# Reading a Nanobody Interface on a Desulfoferrodoxin Domain

The surface in question is a patch of strands and loops, with a little helix at its edge, where hydrophobic side chains lie among acidic and basic ones. It belongs to a desulfoferrodoxin ferrous iron-binding domain-containing protein from Nitrospirota, and our sequence may be just one domain of that protein. The binder is a nanobody (VHH) of 116 residues.

Target sequence: MNRLSSRESPSALEQKHVPAIKAPDTVQAGAWFDVRINVGFMQEHPSTPEHWITKIKLLIDGSEAAESEFKKGGITSSNTVLSIKLASNARLEAIEHCNLHGTWISDPVDIKVT

Starting nanobody: EVKLVESGGGLVQPGGSLRLSCAASGSIYSLLFMGWYRQTPGKQRDLVADIINYRVFGYGDSVKGRFTISRDNTKNTVYLQMNSLKPEDTAVYYCYGKDFRRKKYWGQGTQVTVSS

In silico complex, binder last:
Amino acid sequence: MNRLSSRESPSALEQKHVPAIKAPDTVQAGAWFDVRINVGFMQEHPSTPEHWITKIKLLIDGSEAAESEFKKGGITSSNTVLSIKLASNARLEAIEHCNLHGTWISDPVDIKVT
Amino acid sequence: EVKLVESGGGLVQPGGSLRLSCAASGSIYSLLFMGWYRQTPGKQRDLVADIINYRVFGYGDSVKGRFTISRDNTKNTVYLQMNSLKPEDTAVYYCYGKDFRRKKYWGQGTQVTVSS
């Protein structure tokens, strides 16, 4: 599993593959909210019939909670929005799979639940 | 170490336009997100718009369709184009950024005043 190794000087591969998570810092228990995931964090990953992001998974506290599967390259962008609700504080991570460049994980995002 | 410097605020008539700029010092890779909040006296800072390096995440409901956020990664600068300005847009506008550790950075603010 690949991850960001240098925050000061990320490689082109890291810039296009490490996912970015956008979510509220604090949510109310039981209230639905959106988690936005974009691949990658610095540059958008291409989408062609030969080279695309095939799936994005959301992890909650290390367990897979939801995924978006992109079955056809060249038609879908490398992002998704997933609606979830939480009962307690949680750590989010996003995993993406590129058909040419393997599996990449985001830095964690902590959500406070009130 | 990141510092954010806003510019472009001022006094403008209703219906007018302004463009705000926010330059970030330091590595262009240190900030994951950049954006704008605004604050009127006695109220919390409200989201105006935010952007990852290449994709706008969203706009506050009151500015949608009138304001446009953009980012120039070669200059590590985010812009806010404000059109069709209204008196209710009067506020201090703060640039913000968020790094990979979720630390938030705020500029000192630039005053925007929309008045006849």

However believable they look, the structures and binding effects here are all computed, and none is measured. Residues are numbered sequentially along each chain, without an antibody numbering scheme. Every mutation is in the nanobody, and each mutant is made from, and compared with, the working design, meaning the best one so far. We begin with a nanobody that has no reliably modelled position on the target.

## 1. Y54N

Q: What happens when Y54, in CDR2, becomes asparagine?

A: Computed binding goes down. The mutation trades an aromatic ring for a small polar amide, but neither version docks reliably, so no contact can account for the drop. We keep the starting sequence.

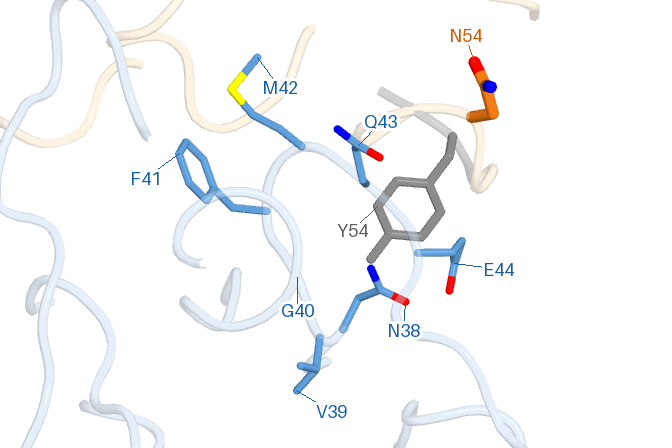
Y54N beside target residues N38 to E44, with the old side chain in gray, the new one in orange and the target's residues in blue. Dashes in these pictures mark polar contacts in a single prediction; a bond that most other predictions lack is treated as absent in the text.

## 2. N53E

Q: How does the neighboring CDR2 position respond to N53E?

A: Predicted affinity decreases. Glutamate is longer than asparagine and adds a negative charge. With the placement uncertain before and after, we cannot tell whether either property matters. N53 stays.

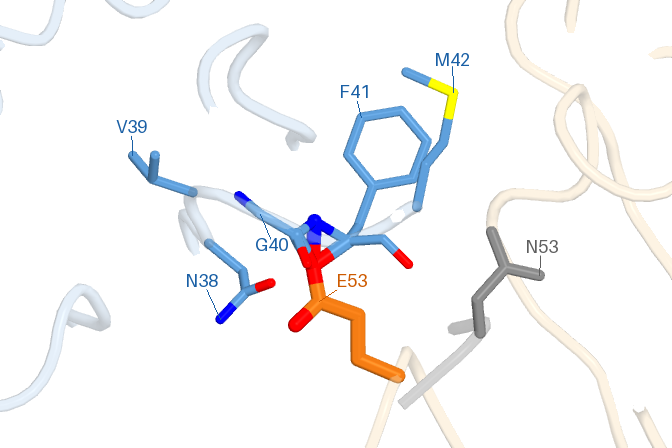
N53E shown with target residues N38 to M42.

## 3. Y54F, R55N and F57L

Q: Suppose CDR2 takes Y54F, R55N and F57L together. What follows?

A: The combination is predicted to weaken binding. It removes a hydroxyl, a positive charge and an aromatic ring at once. There is still no dependable complex to inspect, and the mutant is set aside.

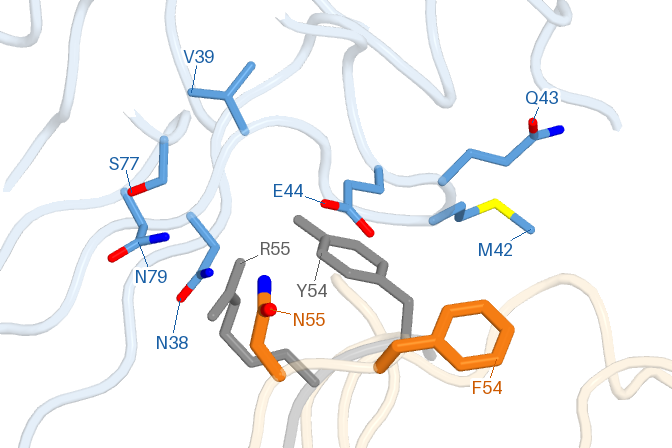
Y54F and R55N near target residues N38, M42, Q43, E44 and N79.

## 4. Y29Q and Y54A

Q: What comes of pairing Y29Q in CDR1 with Y54A in CDR2?

A: Computed binding goes down. Two tyrosines give way to a flexible amide and a methyl group, but without a settled binding mode we cannot trace the effect to either. The starting sequence remains the working design.

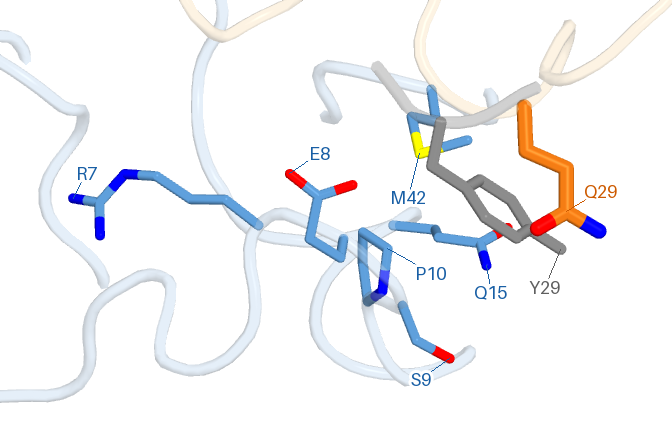
Y29Q with target residues R7 to P10, Q15 and M42.

## 5. R102N

Q: What does R102N do in CDR3?

A: Predicted affinity increases greatly, and the nanobody now has a well-defined place on the target. N102 hydrogen bonds to the backbone of target P24 and rests against target D25 and V109.

A short, neutral amide can both donate and accept hydrogen bonds, which suits exposed backbone. Arginine may be too long for this spot, although we have no reliable earlier structure to check. This single mutation earns the credit, and the mutant becomes the working design.

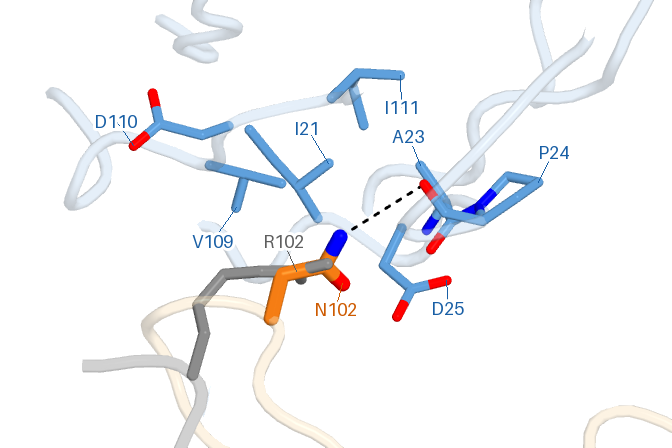
R102N among target residues A23, P24, D25, V109 and I111.

## 6. Y29R, Y54L and Y96R

Q: Where do Y29R in CDR1, Y54L in CDR2 and Y96R in CDR3 take us?

A: Computed binding goes down sharply, and the defined placement is lost. In the working design, Y29 lies against target P10 and M42. Y54 hydrogen bonds to the backbone of target G40 and covers G40, M42, Q43 and E44, while Y96 only grazes target K22.

Arginine would put charge on a nonpolar patch at position 29 and near a lysine at position 96, and leucine lacks the reach and polar tip of tyrosine. Any of these could contribute. None is kept.

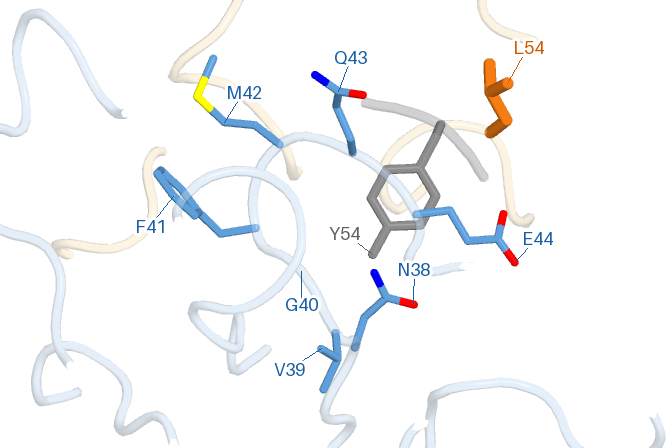
Y54L alongside target residues N38 to E44.

## 7. N53S, Y54I and N102R

Q: What if N53S and Y54I in CDR2 accompany N102R in CDR3?

A: This mutant is predicted to weaken binding greatly. It no longer docks convincingly. Beforehand, N53 touches target M42 and hydrogen bonds to its backbone, while Y54 and N102 hold the backbone at target G40 and P24.

Restoring R102 reverses the gain of mutant 5, making it a natural suspect, but the CDR2 mutations may add damage of their own. The working design is unchanged.

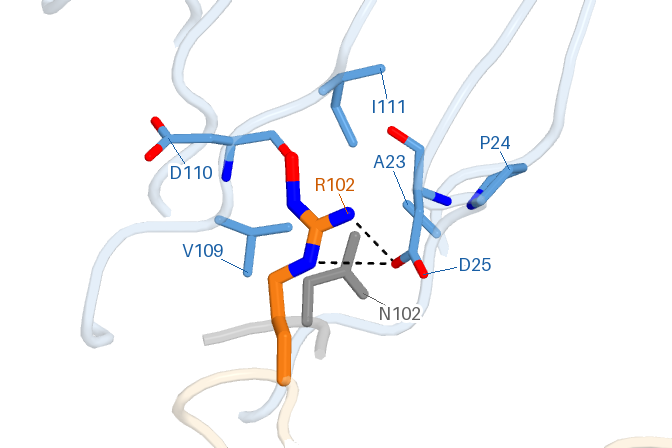
N102R with target residues A23 to D25 and V109 to I111.

## 8. L32I and K98N

Q: How does the design fare with L32I in CDR1 and K98N in CDR3?

A: Predicted affinity increases. I32 sits against target A20 and F41, just as leucine does. K98 hydrogen bonds to the backbone of target A23, whereas N98 merely brushes target I21 and K22.

The surroundings shift too. The nanobody's F33 gains contact with target A20 and R36, and Y54 gains a hydrogen bond to target N38. Lost are the salt bridge from R55 to target E44, the contact of F57 with target K22, and the bond from N102 to target P24.

Removing a positive charge near target K22 may help, but the contacts offer no clear explanation and neither mutation is tested alone. Both are carried forward.

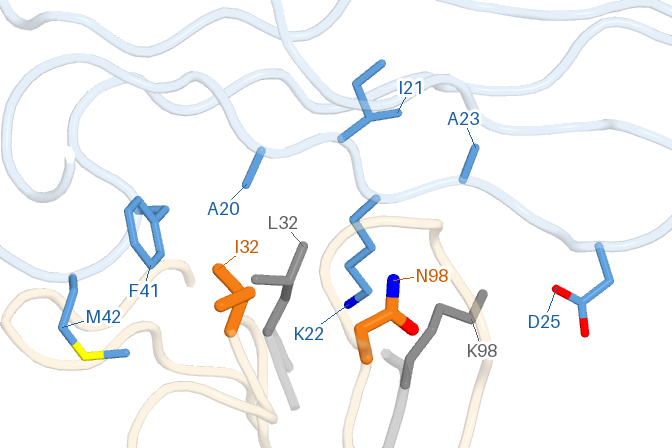
L32I and K98N with target residues A20 to A23, F41 and M42.

## 9. Y96D

Q: What is the effect of an aspartate at CDR3 position 96?

A: Y96D is predicted to weaken binding. In the working design, Y96 now leans on target K22 and hydrogen bonds to it. D96 makes no lasting contact with the target. The nanobody's I32, F33 and Y54 also lose their links to target A20, R36 and N38, respectively.

We might expect an acid to pair with lysine, but aspartate is probably too short to reach, and it offers no ring for the lysine's chain to lie on. Y96 stays.

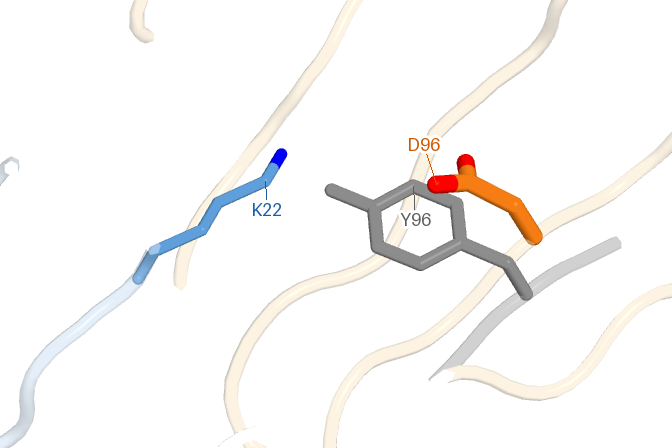
Y96D and target residue K22.

## 10. Y29F, F57I and F100L

Q: What results from one mutation per loop: Y29F in CDR1, F57I in CDR2 and F100L in CDR3?

A: Computed binding goes up. F29 keeps the tyrosine's contacts with target P10 and M42 but lets go of Q15. I57 retains target R36 and gives up N38 and N79. L100 holds target F41 and D107, leaves L4 and R7, and picks up A20.

Elsewhere, R55 recovers its salt bridge to target E44, and N53 moves its hydrogen bond from the backbone of target M42 to that of F41. I32 loses target A20, and F33 loses target I21.

Each new side chain is smaller and still hydrophobic, which may let the loops settle more comfortably. We cannot apportion the credit, and all three mutations enter the working design.

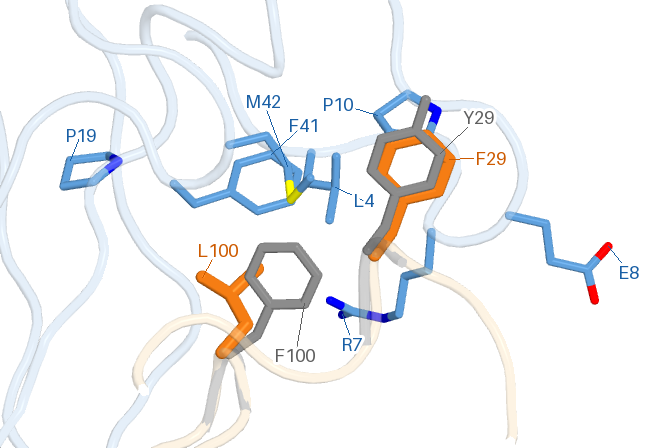
F100L and Y29F with target residues L4, R7, P10, F41 and M42.

## 11. Y54F, R101S and N102R

Q: What happens with Y54F in CDR2 plus R101S and N102R in CDR3?

A: Predicted affinity decreases steeply, and no trustworthy complex remains. In the working design, R101 forms a salt bridge with target D107, despite the like charge of target R7 nearby. N102 now hydrogen bonds to the backbone of target A23 and touches A23 and V109. Y54 still bonds to target G40.

Serine cannot make that salt bridge, phenylalanine lacks the hydroxyl, and arginine at 102 again coincides with an uncertain placement. Their separate effects are unknown, and the mutant is discarded.

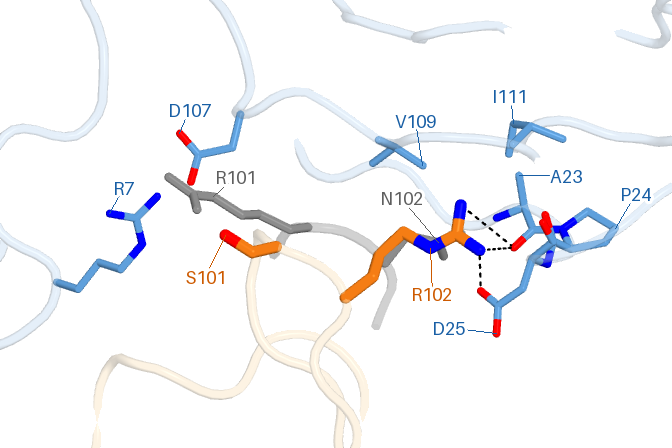
N102R and R101S near target residues R7, A23, P24, D107 and V109.

## 12. F29S

Q: How does CDR1 respond to F29S alone?

A: Computed binding goes down. The F29 ring lies against target P10 and M42, while serine has no persistent partner. A new hydrogen bond from Y54 to the backbone of target V39 does not make up the difference. Proline and methionine offer nonpolar surface, which a small polar side chain probably leaves uncovered. We retain F29.

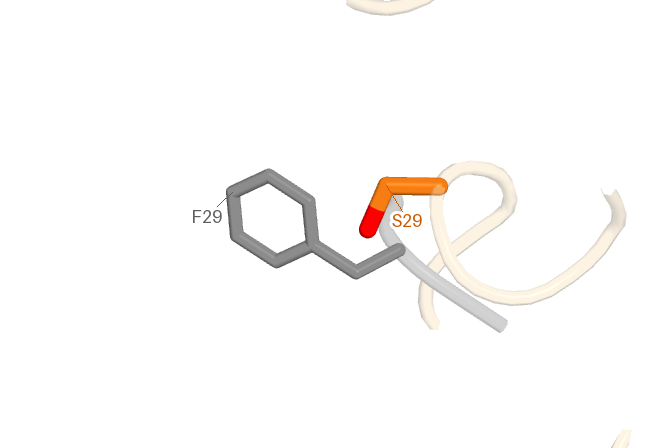
F29S, with the old binder laid onto the new pose and no target residues drawn.

## 13. I57T, Y96G and K104R

Q: What do I57T in CDR2 and Y96G and K104R in CDR3 do together?

A: They are predicted to weaken binding substantially. T57 still touches target R36, but G96 loses the tyrosine's hold on target K22. K104 hydrogen bonds to the backbone of target A23 and lies along P24 and D25. R104 gives this up and sits near the positive charge of target K22.

N102 also loses its snug contact with target A23, although F29 gains target Q15 and N53 bonds to the backbone of target M42. Disruption around target K22 and A23 is a plausible cause, with no single mutation isolated. We keep none of them.

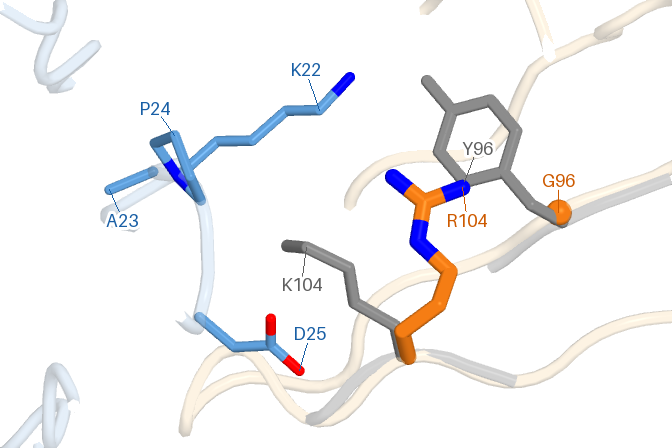
K104R and Y96G with target residues K22 to D25.

## 14. Y54V

Q: What does Y54V do by itself in CDR2?

A: Predicted affinity decreases by a wide margin. Valine keeps neither the hydrogen bond to target G40 nor steady contact with G40, M42, Q43 and E44. N53 switches its backbone bond from target F41 to M42, and F29 and F33 pick up target Q15 and I21, without rescuing the design.

Here we can assign the loss to position 54. Tyrosine's length, flat ring and hydroxyl seem well matched to this target loop, though this mutant cannot tell us which matters most. Y54 stays.

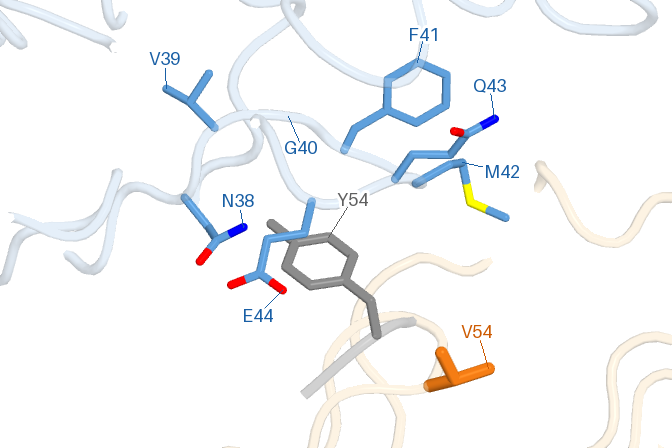
Y54V beside target residues N38 to E44.

## 15. R55Y

Q: And what of R55Y, the next position in CDR2?

A: Computed binding goes down a long way. The salt bridge to target E44 disappears, and tyrosine rests on target N79 instead. N53 and Y54 both lose contact with target M42, and L100 leaves target D107. The gains, I32 on target A20, R101 on target R7 and a salt bridge from K104 to target D25, do not compensate.

Mutant 8 loses the same E44 salt bridge while its predicted affinity increases, so the disturbed contacts around target M42 may matter here as well. R55 is retained.

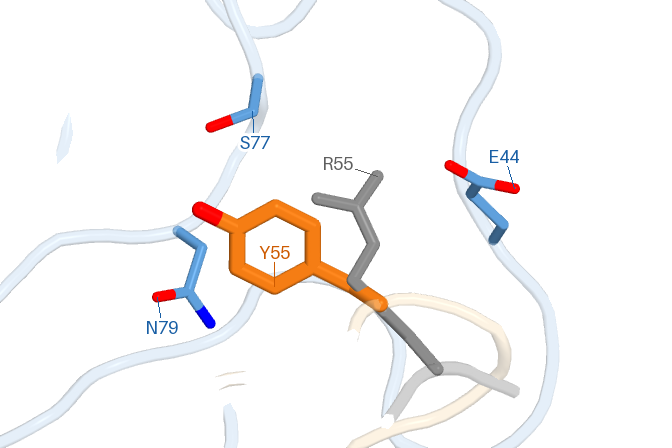
R55Y with target residues E44, S77 and N79.

## 16. N53Y

Q: What happens when N53 in CDR2 becomes tyrosine?

A: Predicted affinity is essentially unchanged. Y53 still touches target M42 but lacks the hydrogen bond to the backbone of target F41. Meanwhile, F29 moves from target P10 and M42 to R7. The larger ring may offset what is lost, though the contacts do not settle this. The working design keeps N53.

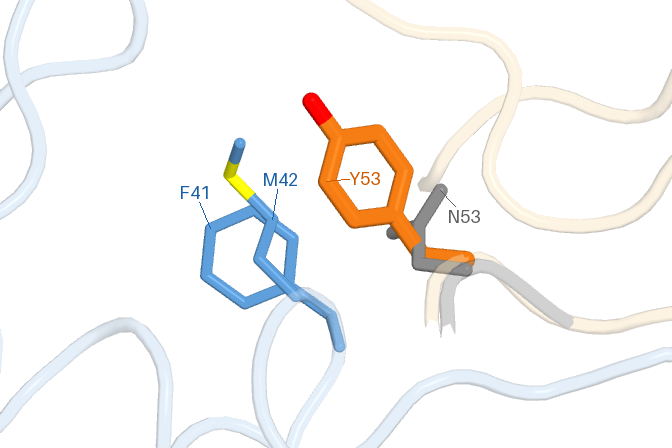
N53Y next to target residues F41 and M42.

## The resulting design

The best design overall is mutant 10, which carries Y29F, L32I, F57I, K98N, F100L and R102N. Its computed binding is far above that of the start, and its interface is modelled with confidence.

Final nanobody: EVKLVESGGGLVQPGGSLRLSCAASGSIFSLIFMGWYRQTPGKQRDLVADIINYRVIGYGDSVKGRFTISRDNTKNTVYLQMNSLKPEDTAVYYCYGNDLRNKKYWGQGTQVTVSS

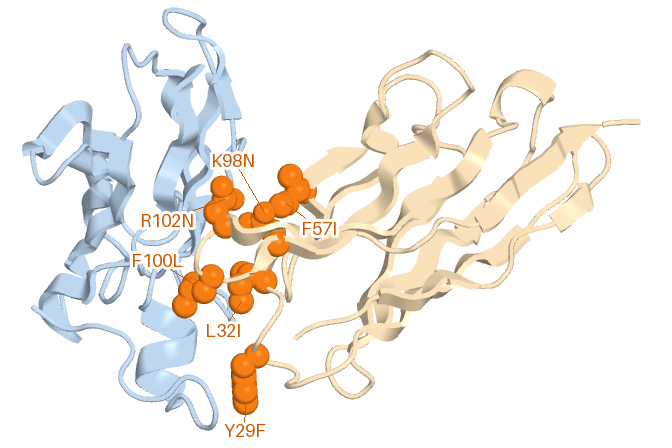
The whole final complex, with the target in pale blue, the binder in pale orange and the side chains that differ from the start as orange spheres.

## What this target wants

Along the target's A23 to D25 loop, the predictions favor a short, neutral hydrogen bonder at nanobody position 102, with lysine alongside at 104. On the target's G40 to E44 loop, they favor tyrosine at 54 and arginine at 55. Position 53 is more forgiving, accepting asparagine or tyrosine.

Target K22 is met by the ring and hydroxyl of Y96, together with a salt bridge from the nanobody's D50. The predictions also favor a large nonpolar side chain at 29, near target P10 and M42. In the final model, I32 and L100 cover target F41, F33 spans target A20, K22 and R36, I52 and I57 meet target N38 and R36, and R101 pairs with target D107. None of these supporting residues is tested alone.

The predictions argue against arginine at 102, against shrinking the aromatic side chains at 29, 54 and 96, and against tyrosine at 55. An opposite charge is no substitute for reach, as aspartate at 96 suggests.